A tryptophan sits where a helix gives way to a short loop on the target, a DUF3303 domain-containing protein from Mycobacteriales. That helix, the loop and a nearby strand make up the site considered here, and the binder is a nanobody. Every structure below is a prediction, and every verdict on binding is computed from those structures rather than measured.

The target sequence: MKYVITWTVREGGSAAENEEAARRSLEVFARWTPAEGANFHQFLGRLDGTGGFAFVEADDPNDILDGPTKFGPFFEFHVYPVADIAVTTEAAQHAVEFRGSIS

The starting nanobody: QVQLVESGGALVQPGGSLRLSCAASGFRDTTLAWRWYRQAPGKEREWVAYIYAEGGETSYEDSVKGRFTISRDDARNTVYLQMNSLKPEDTAVYYCAKFYLDSGGDLKESWGQGTQVTVSS

Predicted structure:
Amino acid sequence: MKYVITWTVREGGSAAENEEAARRSLEVFARWTPAEGANFHQFLGRLDGTGGFAFVEADDPNDILDGPTKFGPFFEFHVYPVADIAVTTEAAQHAVEFRGSIS
Amino acid sequence: QVQLVESGGALVQPGGSLRLSCAASGFRDTTLAWRWYRQAPGKEREWVAYIYAEGGETSYEDSVKGRFTISRDDARNTVYLQMNSLKPEDTAVYYCAKFYLDSGGDLKESWGQGTQVTVSS
């Protein structure tokens, strides 16, 4: 199953507190190994420095949860289950047909 | 893909020093961090140290702070672990690891086969 994961830095506190949170998040990242069942594709950072994106494939939702839980104090995560565009287009076409059949 | 080879493990007396090396080979990749782990007989593998490729920030497990130093040579695609004031408790197989993005942009971690460090009189 395919997912898009986004994250943004949690704002709060003084500049010193934000610097310490950033330092701590890097320590966690340096020790983090992605869940074995998750394949991270396109692991990207935003150029404004405020967050990032990943495209991830995994069969077990627990493998998707690993990153957001370990990094949750530092980042707000959004996890979007997704499908190839052909799948969603076909569903949209069927919905048009269904609505057209209703008077 | 990335292959890692550790070297420098030996038998030393307590208080001695060793320098471990780990050289990587393979296709172009983007290194995120180098890590050292160790595994003592009958124990779980434990983290020892890391160094970021960008900025060079380092960190150490509490029991090795002040005694071990991680460093890297980017030109040689190599990471080192300088181990001073060695204790019997440091006896383990030492593994290097590379945390990286491969040429396709996928996040990977590769491990070496390990090098034995033994500290005894």

Residues are numbered straight along each chain, with no antibody numbering scheme. Each mutant is made from the best design so far and compared with it. The starting design cannot be placed reliably on the target, so its residues have no contacts we can trust.

What does serine in place of Leu107 do in the binder's CDR3 loop? The mutant ranks worse, and its position on the target is still uncertain. Losing a large nonpolar side chain may be the cost, though no contacts confirm it.

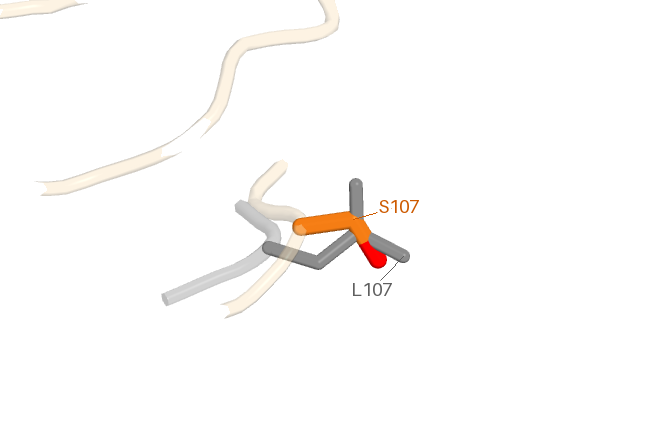
Serine in place of Leu107, with the old binder laid onto the new pose, the old side chain gray and the new one orange; target residues, blue in close-ups, are too distant to appear here. Only one of the repeated predictions is pictured each time, with dashes for its possible hydrogen bonds; the discussion ignores those that don't recur across predictions.

How about tyrosine in place of Leu101, also in CDR3? It is predicted to bind worse. Tyrosine is bulkier and more polar, but without a dependable pose the cause stays open.

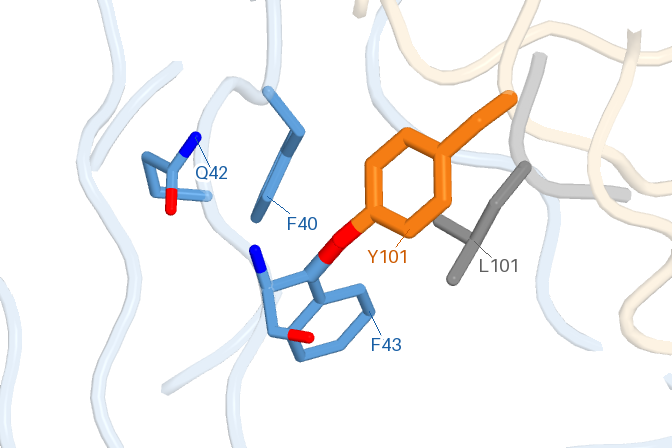
Tyrosine in place of Leu101, with target Phe40, Gln42 and Phe43.

What if phenylalanine in place of Leu101 comes with asparagine in place of Glu57, in CDR2? The pair is predicted to impair binding, and the pose remains unsettled. Neither replacement can be blamed alone.

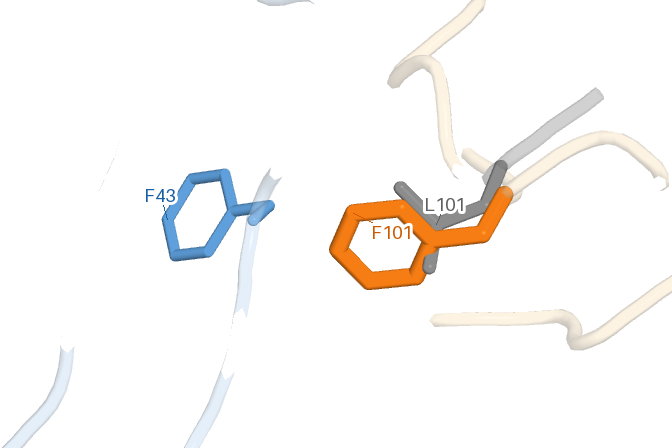
Phenylalanine in place of Leu101, beside target Phe43.

Does CDR2 take arginine in place of Tyr50? This mutant ranks worse. It trades an aromatic ring for a flexible, positively charged chain, with no reliable contacts to show why that matters.

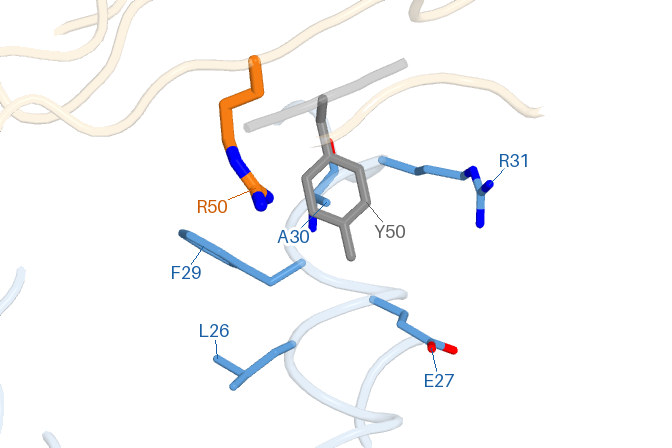
Arginine in place of Tyr50, with target Leu26, Glu27, Phe29, Ala30 and Arg31.

And valine in place of Glu54, in the same loop? Predicted binding is about the same, so the replacement is not kept. The valine makes no consistent contact with the target, which may explain the indifference.

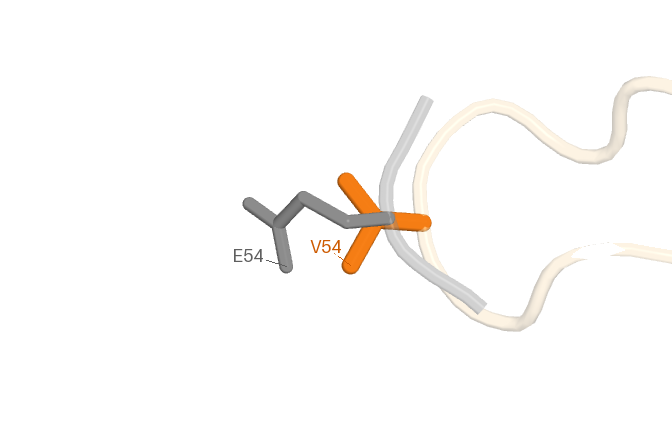
Valine in place of Glu54, with no target residue near enough to draw.

What comes of two CDR3 replacements, valine in place of Phe99 and serine in place of Gly105? Together they rank worse. One removes a ring and the other restricts the backbone, but the complex is too uncertain to say which matters.

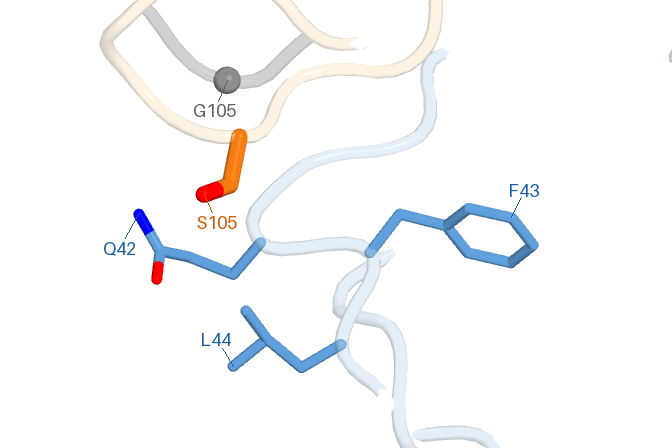
Serine in place of Gly105, near target Gln42, Phe43 and Leu44.

How does serine in place of Asp106 fare in CDR3? It ranks about level with the starting design, which stays the best design so far. The serine rests against the target's His41 and hydrogen-bonds to its backbone, apparently for little net benefit.

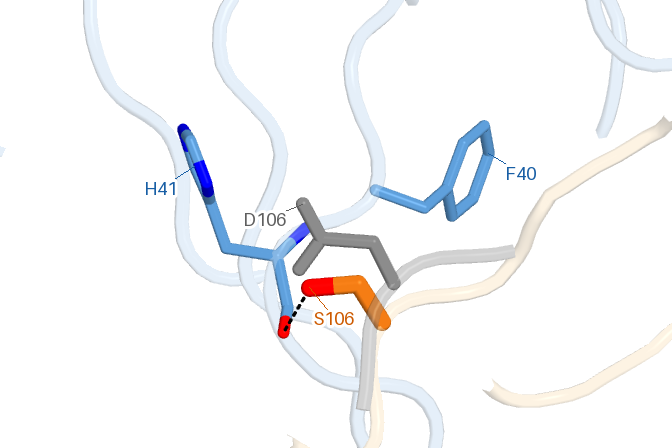
Serine in place of Asp106, with target Phe40 and His41.

What about reversing a CDR3 charge, with arginine in place of Glu109? The mutant is predicted to bind worse. No trustworthy pose emerges, so contacts cannot explain the result.

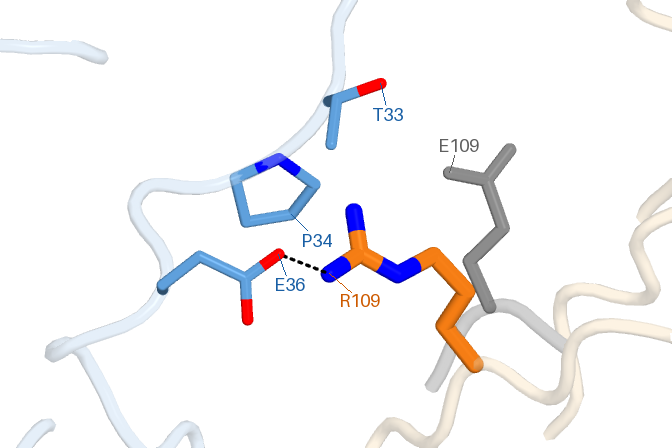
Arginine in place of Glu109, with target Thr33, Pro34 and Glu36.

Over in CDR1, what does histidine in place of Arg35 bring? It ranks worse, again with an uncertain placement. Histidine is shorter and mostly uncharged, so lost reach or lost charge could be responsible.

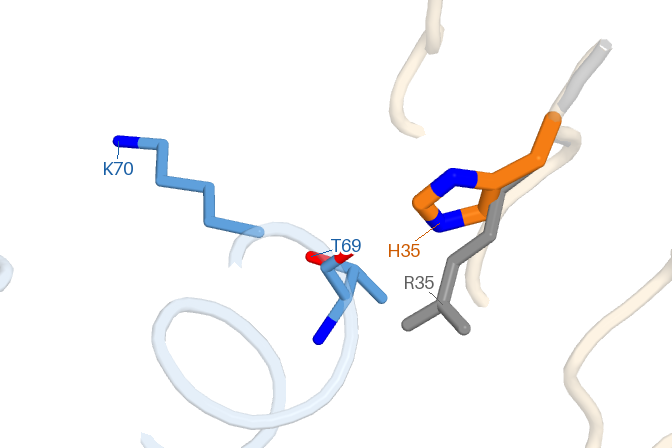
Histidine in place of Arg35, with the old binder laid onto the new pose and target Thr69 and Lys70 drawn.

What happens with alanine in place of the binder's Glu109? This is predicted to impair binding, and the pose is unresolved. Since arginine also ranks worse here, simply removing the negative charge does not seem to help.

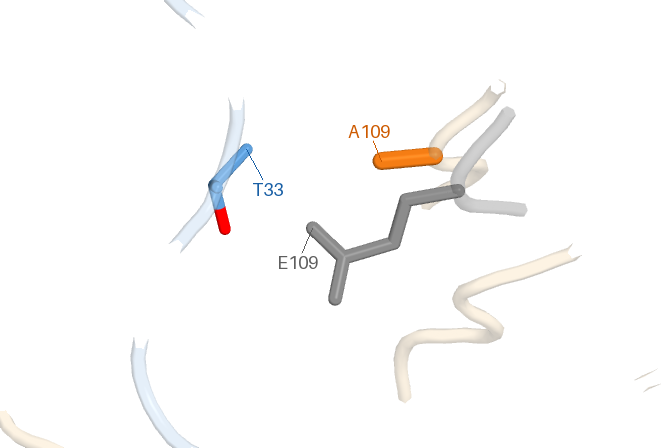
Alanine in place of Glu109, beside target Thr33.

And alanine in place of the binder's Asp106? The mutant is predicted to bind better and becomes the best design so far. Ala106 lies against the target's His41. Serine also removes the charge and reaches His41 without improving the ranking, so the likely advantage is a side chain that is nonpolar as well as small.

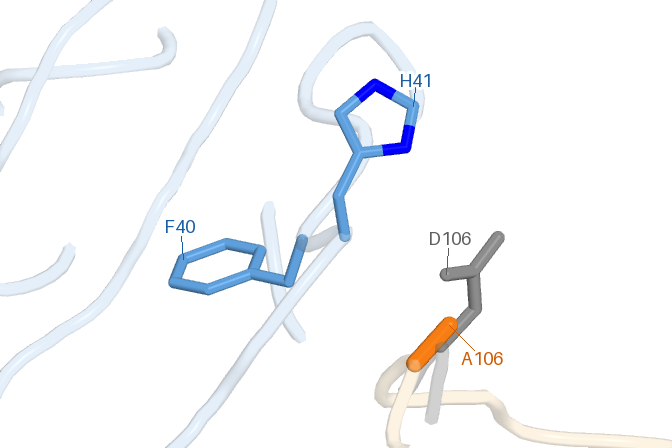
Alanine in place of Asp106, with target Phe40 and His41.

With Ala106 carried forward, what does lysine in place of Arg35 do, given that the arginine hydrogen-bonds to the target backbone at Phe29, Ala30 and Trp32? It ranks far better, and Lys35 joins the best design so far.

The lysine keeps the bonds to Ala30 and Trp32 and gives up the one to Phe29. Elsewhere, the binder's Tyr50 now meets target Glu27, and its Glu109 meets target Thr33. The end of a helix exposes backbone carbonyl oxygens that welcome a positive charge. Lysine's compact tip may fit among them more easily than arginine's broad one, while offering reach and charge that histidine lacks.

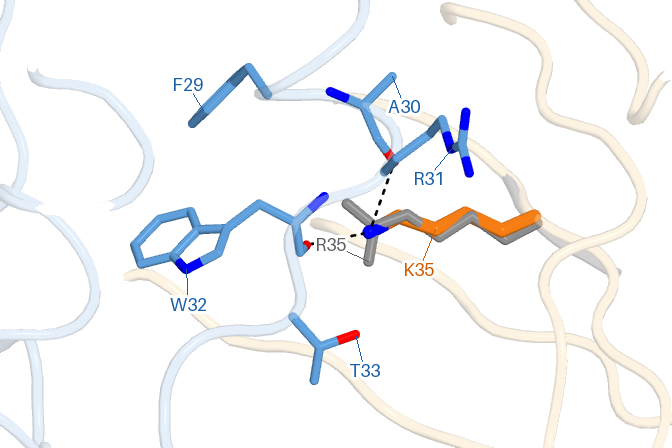
Lysine in place of Arg35, with target residues Phe29 through Thr33.

How does arginine in place of Tyr50 fare in this setting, where the tyrosine lies against Glu27, Ala30 and Arg31 of the target helix? The mutant is predicted to bind far worse and no longer has a dependable pose. The ring probably supplies a flat packing surface, and a positive charge near target Arg31 may be unwelcome despite the neighbouring Glu27. Tyr50 stays.

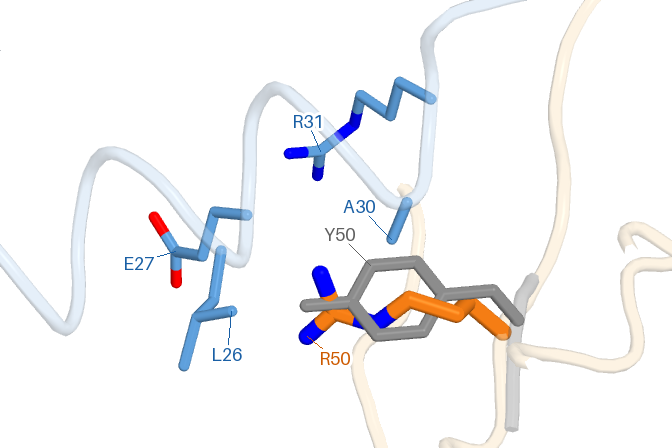
Arginine in place of Tyr50, with target Leu26, Glu27, Ala30 and Arg31.

What about isoleucine in place of Leu107? The leucine touches the target's Trp32, Pro34, Phe40 and Phe43, and its backbone hydrogen-bonds to that of Phe40. The mutant ranks far worse and is set aside.

Isoleucine still touches both phenylalanines and picks up target Phe29, but it loses Trp32, Pro34 and the backbone bond. A new backbone bond forms between binder Gly105 and target Phe43. Isoleucine branches closer to the main chain than leucine, which may shift CDR3 into a poorer fit. Taken with the serine result, this suggests that the position needs both nonpolar bulk and a particular shape.

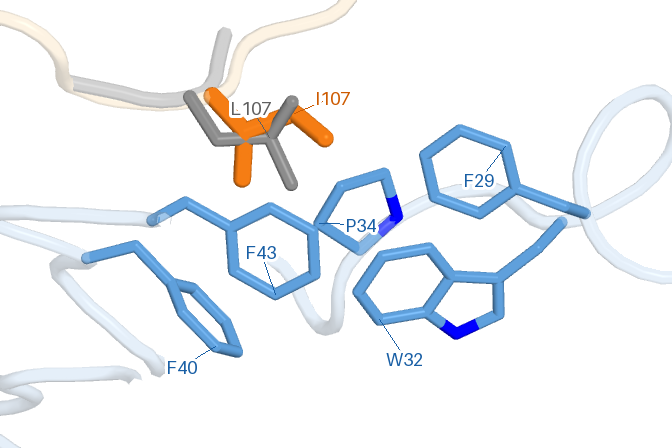
Isoleucine in place of Leu107, among target Phe29, Trp32, Pro34, Phe40 and Phe43.

What follows from isoleucine in place of Leu32 together with valine in place of Lys35, both in CDR1? The leucine touches target Phe29, and the lysine bonds to the backbone of target Ala30 and Trp32. The pair is predicted to impair binding severely, leaves the pose uncertain and is dropped. Valine's side chain cannot make the lysine's hydrogen bonds, which is a plausible cause, but the isoleucine may contribute too.

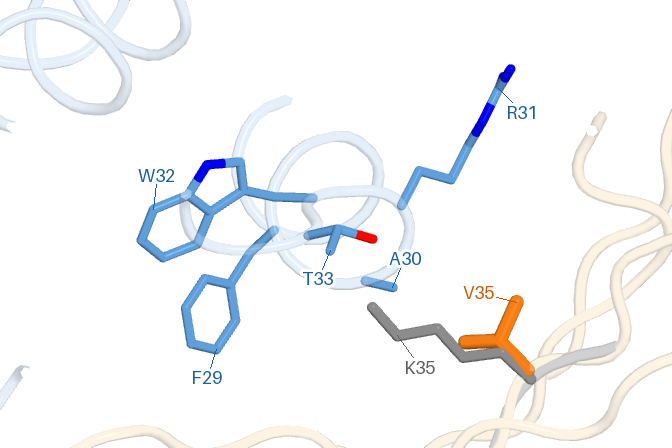
Valine in place of Lys35, with the mutant laid onto the earlier design's pose beside target residues Phe29 through Thr33.

What follows from valine in place of Ala33, in CDR1, together with leucine in place of Glu109? The alanine has no lasting contact, while the glutamate touches target Thr33 and hydrogen-bonds to it. The mutant is predicted to bind better, and both replacements are kept.

Val33 reaches target Ala30, and Leu109 stays against Thr33 without the hydrogen bond. The binder's Leu107 loses its contact with target Trp32. Added nonpolar packing may outweigh these losses, and leucine offers a bulky, uncharged surface that neither alanine nor arginine provides at 109. Because the replacements arrive together, neither earns the credit alone.

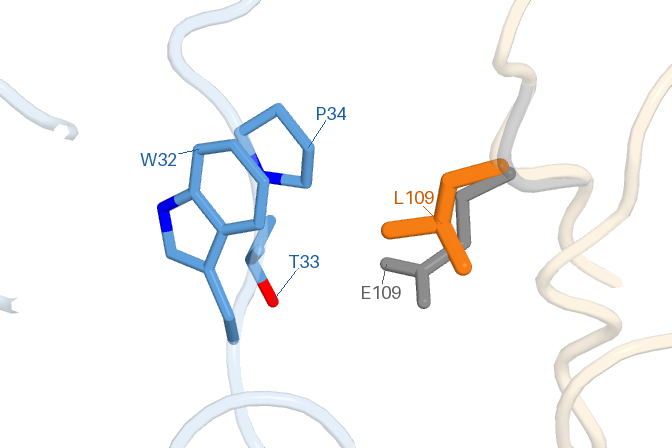
Leucine in place of Glu109, with target Trp32, Thr33 and Pro34.

That mutant is the best design overall, carrying Val33, Lys35, Ala106 and Leu109. It ranks far better than the start, and its interface is predicted with confidence.

Its sequence: QVQLVESGGALVQPGGSLRLSCAASGFRDTTLVWKWYRQAPGKEREWVAYIYAEGGETSYEDSVKGRFTISRDDARNTVYLQMNSLKPEDTAVYYCAKFYLDSGGALKLSWGQGTQVTVSS

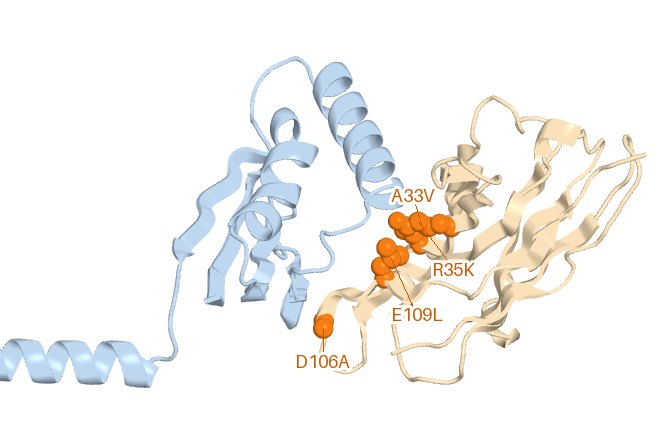
The whole final complex, with the target pale blue, the binder pale orange and the side chains that differ from the start as orange spheres.

So what does this target want from a binder? Along its helix, the predictions favor aromatic and nonpolar cover. The binder's Tyr50 lies on Ala30 and Arg31, with Leu32 on Phe29, Val33 on Ala30 and the framework's Trp47 on Arg31. Binder Tyr52 touches Leu26, Phe29 and Ala30 and hydrogen-bonds to the Leu26 backbone. Where the helix ends, lysine is favored at binder position 35, donating hydrogen bonds to the target backbone.

Along the target's loop and strand, the predictions favor mostly nonpolar side chains from CDR3: a small alanine at 106 against His41, and leucine at 107 against Phe40 and Phe43, with its backbone bonded to Phe40. The binder's Phe99 covers Phe29, Trp32 and Pro34, its Leu109 meets Thr33, and its Gly104 backbone bonds to Gln42, though none of these three is tested alone.

The predictions argue most clearly against arginine at binder position 50, serine or isoleucine at 107, and arginine or histidine instead of lysine at 35. Even close chemical relatives are not interchangeable here, so side-chain shape deserves as much attention as charge or polarity.